Interviewer: How does a binder grip an acidic protein, covering its exposed greasy side chains without stranding its charges away from water? That is the problem for a 77-residue minibinder against acyl carrier protein from the Pseudomonas syringae group.

The target is: MSDIEAKVIAILSEKLGLSESRIKPTDRLVEDLNSDDLDFAEAVMALQVEFGFMILDKEYLELKTVQDIVDYVSKNKK

The starting binder is: SRAETRRFLKEASEALKRRLEAEGYEAAIGAQLPRLIIVSARKDGEVVYYVVYARDGRLFLYSASEDEPTVLMDLPQ

A model of the two together, with the target as the first chain:
Amino acid sequence: MSDIEAKVIAILSEKLGLSESRIKPTDRLVEDLNSDDLDFAEAVMALQVEFGFMILDKEYLELKTVQDIVDYVSKNKK
Amino acid sequence: SRAETRRFLKEASEALKRRLEAEGYEAAIGAQLPRLIIVSARKDGEVVYYVVYARDGRLFLYSASEDEPTVLMDLPQ
Repeated sequence: MSDIEAKVIAILSEKLGLSESRIKPTDRLVEDLNSDDLDFAEAVMALQVEFGFMILDKEYLELKTVQDIVDYVSKNKK
Repeated sequence: SRAETRRFLKEASEALKRRLEAEGYEAAIGAQLPRLIIVSARKDGEVVYYVVYARDGRLFLYSASEDEPTVLMDLPQ
């Protein structure tokens, strides 16, 4: 498990109120984690603060799964 | 009507971005998730985040600095 993946899962665990062992990279953020949309927004905002990035307009990302978040963050941290 | 909801989400988030830019912020669409869009804005070292999201037939605007979201509009049908 990468350091980025571990941090993403930890933030999602904290913001969504789920144990880290229940969060898998293949989980869909809405359908599988069964979270409130606002909780997701707070989790994504916490990720942006943690990793220090702003997503540009022409790099629109549809974030459907935990892995989508990990992939995006990894690209911005290289 | 899910396609309509996505259209209203995008329109509202872009309108918010333009309003922030008019106030002197550098603003961007920060992330798009199935039922919400995050707008980020920066001005002179100040960074703020806004969330435009759809719930219960309405669009809401949320900011982490406020306790409650604001209703932006009722969604048609």

Designer: All the structures and binding outcomes here are computed, not measured.

Interviewer: The start has no reliable pose to read contacts from. Does Gly30Leu/Leu33Tyr/Tyr62Ser, in its first and fourth strands, hurt binding?

Designer: Yes, it hurts predicted binding. The pose stays uncertain, so contacts cannot say why.

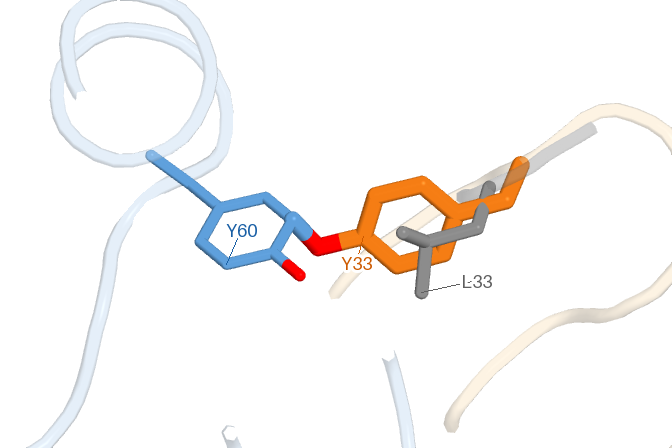
Leu33Tyr near target Tyr60, with the old binder overlaid on the new pose, the old side chain gray, the new orange and target residues blue. Each close-up shows one of several predicted models, with close polar atoms joined by dashes; the discussion ignores those that don't recur across predictions.

Interviewer: Identify the impact of Tyr62Lys alone.

Designer: Predicted strength is unaffected, and the binder still has no settled position. The start remains the current lead.

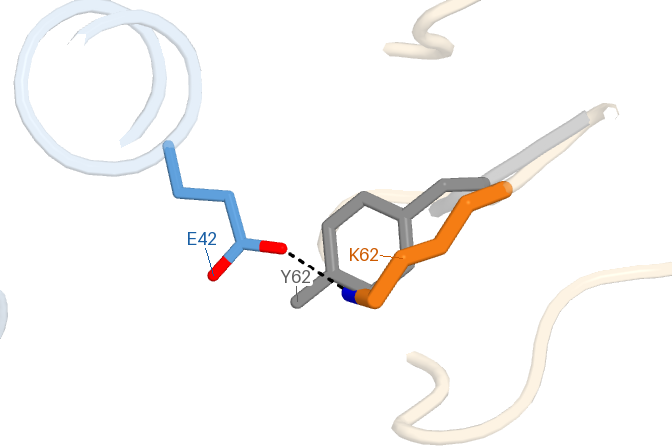
Tyr62Lys near target Glu42, with the old binder overlaid on the new pose.

Interviewer: Does Tyr49Ala/Tyr50Asn, in strand three, enhance affinity?

Designer: Yes, predicted affinity is greatly enhanced, making this the current lead. A clear pose appears, with binder Ala49 against target Met45 and binder Asn50 just grazing it. Shedding bulk may let the sheet approach the target helix, though neither edit is isolated.

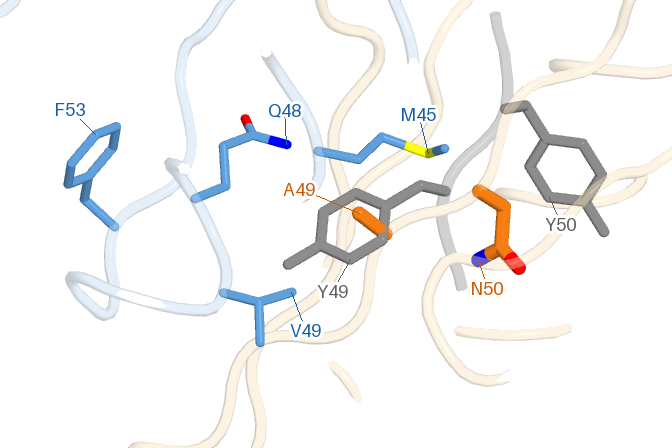
Tyr49Ala/Tyr50Asn with target Met45, Gln48, Val49 and Phe53.

Interviewer: Binder Leu33 meets target Asp37, Phe40 and Tyr60, binder Tyr53 meets target Leu38, and binder loop residue Ala64 skims target Met45 and Val49. Is Leu33Pro/Tyr53Arg/Ala64Leu beneficial?

Designer: No, it is predicted to be detrimental. The arginine pairs with target Asp37 and the new leucine adds packing, but proline keeps only target Tyr60. It may also distort its strand.

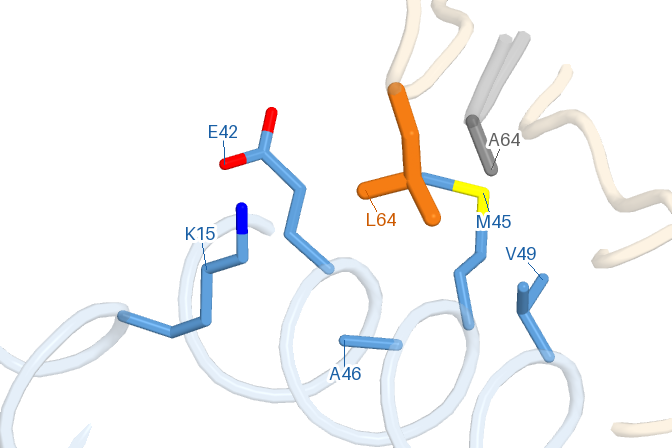
Ala64Leu with target Met45, Ala46 and Val49.

Interviewer: Binder Val51 rests on target Met45. What's the verdict on Val51Gln?

Designer: Unfavourable, with weaker modelled binding. Glutamine keeps that contact, but a polar amide probably suits methionine poorly.

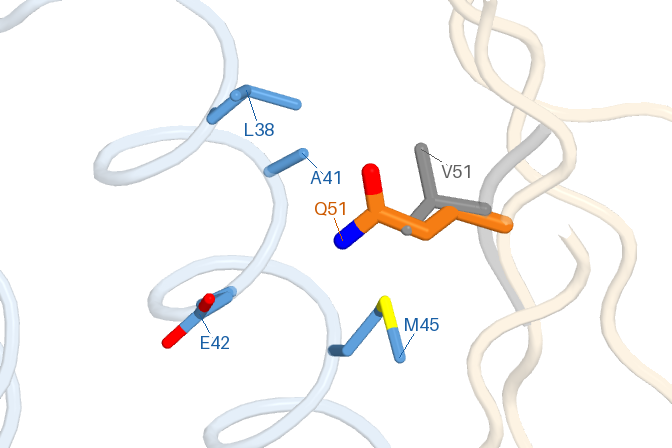
Val51Gln with target Leu38, Ala41, Glu42 and Met45.

Interviewer: Binder Arg42 touches target Met54, and binder Val47 fits against target Gln48, Val49, Gly52 and Phe53. Is Arg42Trp/Val47Trp/Ala64Phe an upgrade or a downgrade?

Designer: A large predicted downgrade. Binder Phe64 gains packing, but Trp42 has no lasting contact and Trp47 shifts to target Phe53 and Met54. The rings may be too bulky beside this target loop.

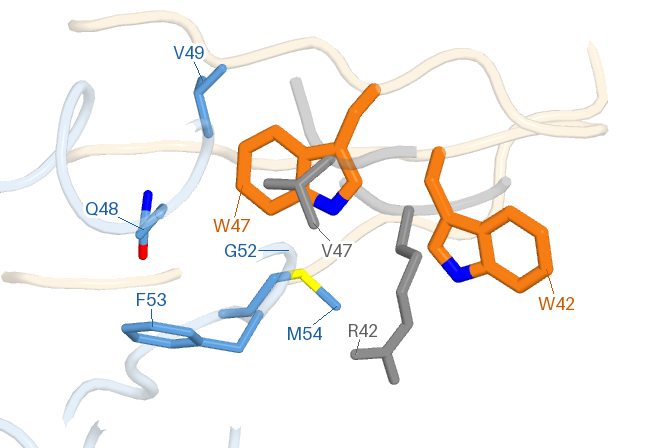
Val47Trp and Arg42Trp with target Gln48, Gly52, Phe53 and Met54.

Interviewer: Binder Asn50 only brushes target Met45. Does Asn50Val hurt?

Designer: Yes, predicted binding suffers. Valine makes equally little contact, but binder Glu26 loses target Met54 and binder Arg55 loses its salt bridge to target Asp36, suggesting an indirect effect.

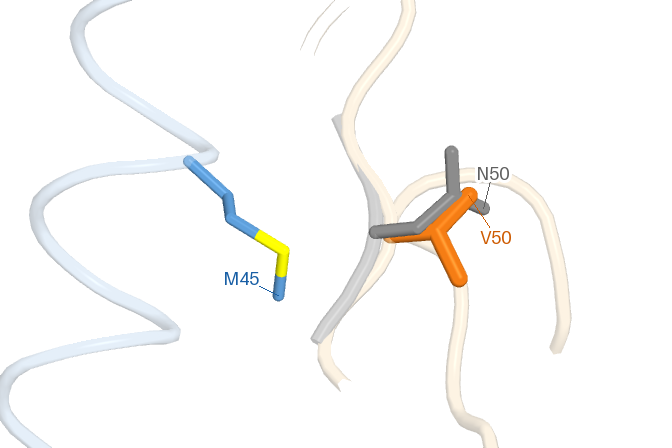
Asn50Val with target Met45.

Interviewer: Binder Ile29 shares a backbone hydrogen bond with target Asp57, and binder Val47 sits where the target helix meets its loop. Identify the impact of Ile29Arg/Val47Phe.

Designer: Computed strength decreases sharply, and no dependable pose remains. Either edit could be responsible.

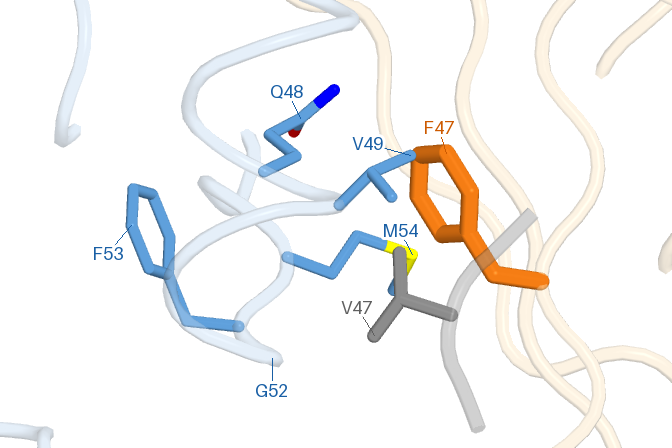
Val47Phe with target Gln48, Val49, Gly52 and Phe53.

Interviewer: Binder Ala28 grazes target Met54 and Leu56, binder Arg55 pairs with target Asp36, and binder Tyr62 lies on target Glu42 and Met45. Does Ala28Gly/Arg55Lys/Tyr62Lys enhance affinity?

Designer: Yes, predicted affinity is enhanced, and this becomes the current lead. Binder Gly28 and Lys55 make little contact, while Lys62 forms a salt bridge with target Glu42. That pairing plausibly helps once the binder is seated, but the three edits come together.

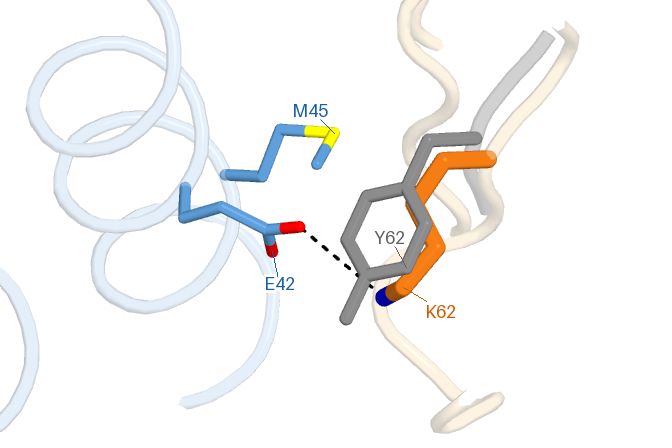
Tyr62Lys with target Glu42 and Met45.

Interviewer: Binder Ala31 touches target Tyr60, binder Ser40 hydrogen-bonds to target Gln48, and binder Ser63 has no regular partner. Can Ala31Pro/Ser40Thr/Ser63Ala be regarded as beneficial?

Designer: No, it is predicted to be inconsequential and is not kept. Both contacts survive, the bond presumably because threonine also has a hydroxyl.

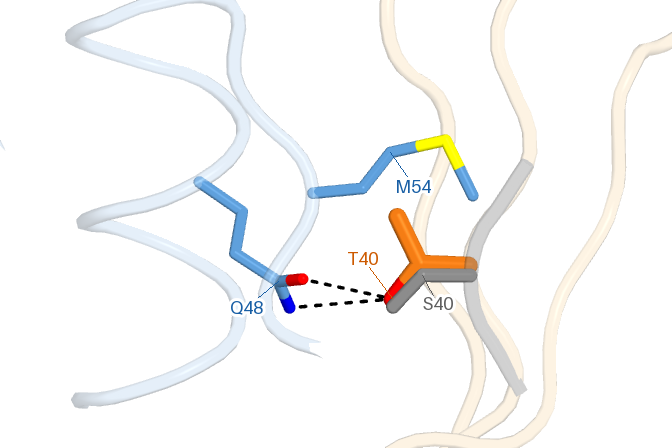
Ser40Thr with target Gln48 and Met54.

Interviewer: What's the verdict on Ile29Ala, at the backbone bond to target Asp57?

Designer: Very unfavourable, with much weaker predicted binding. The bond disappears, and alanine merely skims target Leu56 and Asp57. A larger hydrophobic side chain may hold this strand in place.

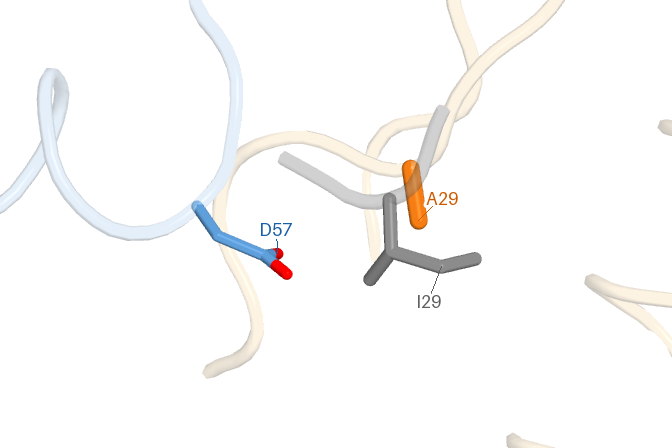
Ile29Ala with target Asp57.

Interviewer: Binder Tyr53 leans on target Leu38. Is Tyr53Asn an upgrade or a downgrade?

Designer: Neither; a predicted sideways move, so the current lead stays. Asparagine keeps the contact, joined by binder Leu36 and Val51, so the ring seems dispensable.

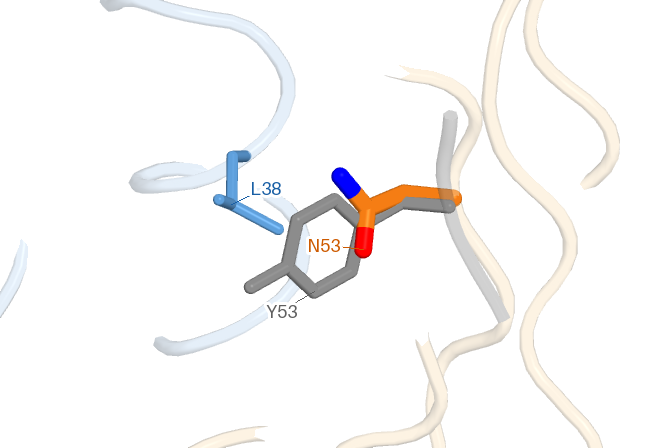
Tyr53Asn with target Leu38.

Interviewer: Binder Ala31, Tyr53 and Ala64 touch target Tyr60, Leu38 and Met45 respectively. Does Ala31Ile/Tyr53Arg/Ala64Arg hurt?

Designer: Yes, it badly hurts modelled binding. Isoleucine adds target Phe40 and Val44, but binder Arg64 lands near target Lys15. Charge repulsion or crowding could outweigh the extra packing.

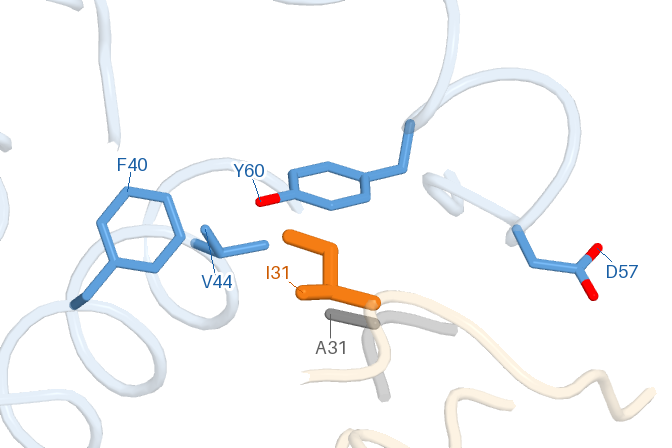
Ala31Ile with target Phe40, Val44 and Tyr60.

Interviewer: Binder Leu33 nestles against target Asp37 and Tyr60. Identify the impact of Leu33Tyr.

Designer: Predicted strength decreases. The ring meets target Asp37 and Phe40 and hydrogen-bonds to target Tyr60, perhaps a poor exchange for leucine's packing there.

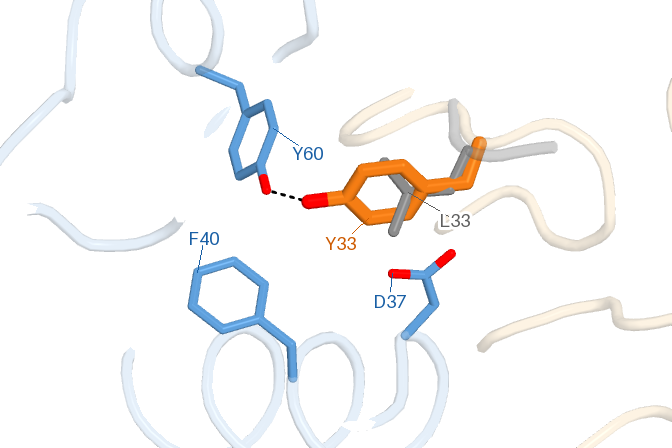
Leu33Tyr with target Asp37, Phe40 and Tyr60.

Interviewer: Does Leu33Arg, replacing that same leucine, enhance affinity?

Designer: No, computed affinity is diminished, despite a salt bridge to target Asp37 and a hydrogen bond to target Tyr60. Again, nonpolar contact with that ring appears more valuable.

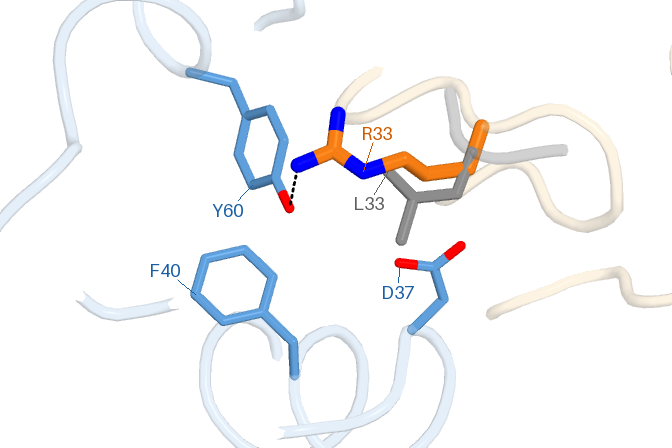
Leu33Arg with target Asp37, Phe40 and Tyr60.

Interviewer: Is Ile29Leu/Tyr53Phe beneficial, at the contacts with target Asp57 and Leu38?

Designer: No, it is inconsequential in the predictions and is not carried forward. The backbone bond and packing persist, probably because both edits are conservative.

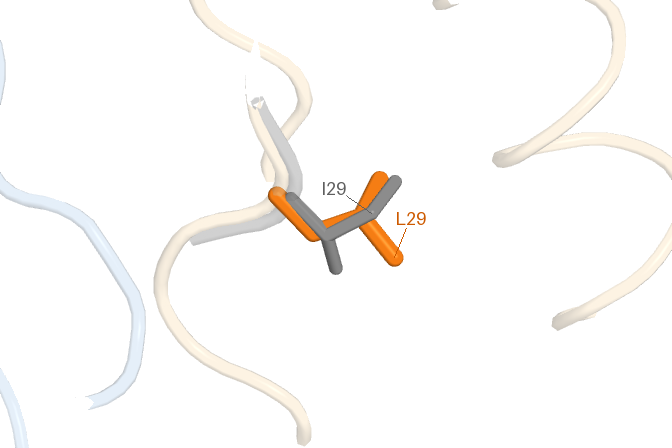
Ile29Leu, with no target residue close enough to draw.

Interviewer: Binder Ile38, in strand two, covers target Ala41, Val44 and Met45. What's the verdict on Ile38Asn?

Designer: Unfavourable, with weaker binding expected. Asparagine hardly reaches them, likely leaving this greasy helix face poorly covered.

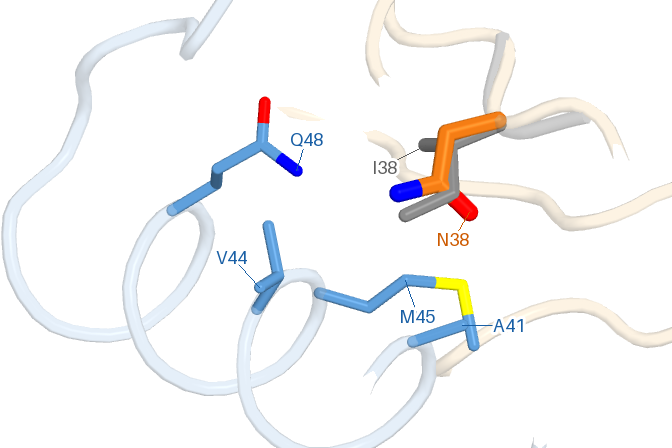
Ile38Asn with target Ala41, Val44 and Met45.

Interviewer: Binder Gly28 only brushes target Leu56. Is the Gly28Ile variant an upgrade or a downgrade?

Designer: A predicted upgrade, and it becomes the current lead. Isoleucine settles on target Met54, probably burying more nonpolar surface. The backbone bond with target Asp57 passes from binder Ile29 to binder Gln32.

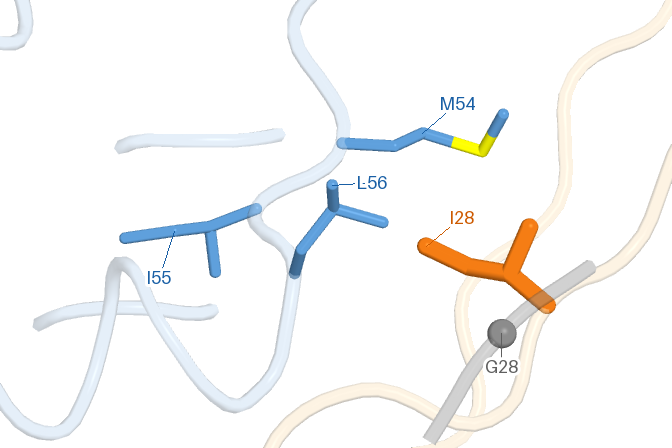
Gly28Ile with target Met54, Ile55 and Leu56.

Interviewer: Binder Ala31 sits against target Tyr60. Does Ala31Lys hurt?

Designer: Yes, it hurts predicted binding. Lysine keeps that contact, but binder Leu33 loses it, and binder Gln32 lets go of target Asp57. The long side chain may displace its neighbours.

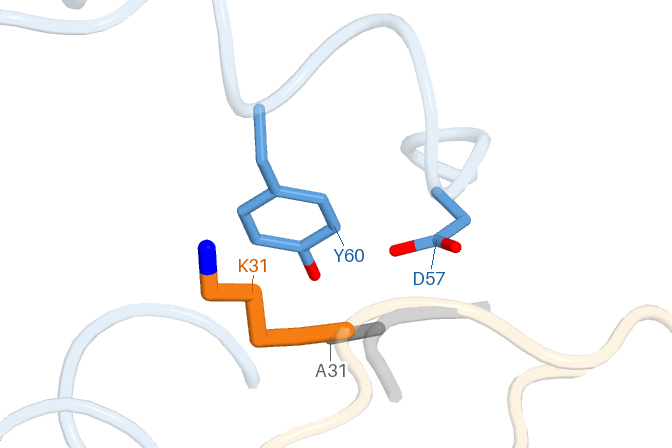
Ala31Lys with target Asp57 and Tyr60.

Interviewer: Which variant is best overall?

Designer: The one carrying Ala28Ile/Tyr49Ala/Tyr50Asn/Arg55Lys/Tyr62Lys. It has a confidently modelled interface and far better predicted binding than the start.

Its sequence is: SRAETRRFLKEASEALKRRLEAEGYEAIIGAQLPRLIIVSARKDGEVVANVVYAKDGRLFLKSASEDEPTVLMDLPQ

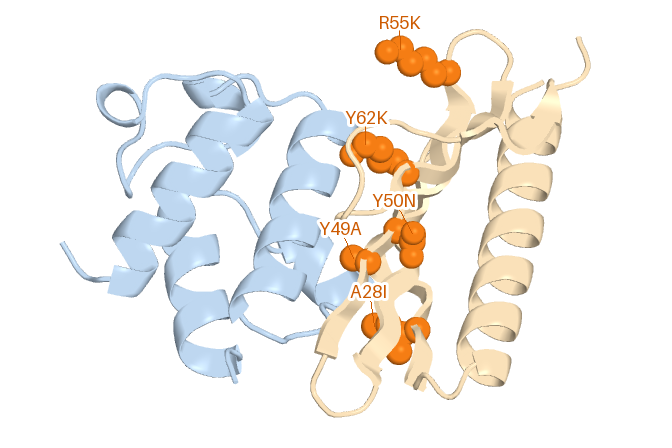
The final complex, with the target pale blue, the binder pale orange and side chains that differ from the start as orange spheres.

Interviewer: So what does this target want from a binder?

Designer: The predictions favour a sheet presenting compact, nonpolar side chains: binder Ile38, Ala49 and Val51 around target Met45, binder Ile28 and Val47 at target Met54, and binder Ala31 and Leu33 at target Tyr60. Polar partners complete the site, with binder Ser40 offering a hydroxyl to target Gln48 and binder Lys62 a positive charge to target Glu42.

On the binder, they also favour isoleucine or leucine at 29 and asparagine over valine at 50, while 53 tolerates tyrosine, phenylalanine or asparagine. They argue against polar amides at 38 and 51, lysine at 31, and trading Leu33's packing for polar bonds. Aromatics at 47 and large residues at 64 look risky too, though those appear only alongside other edits.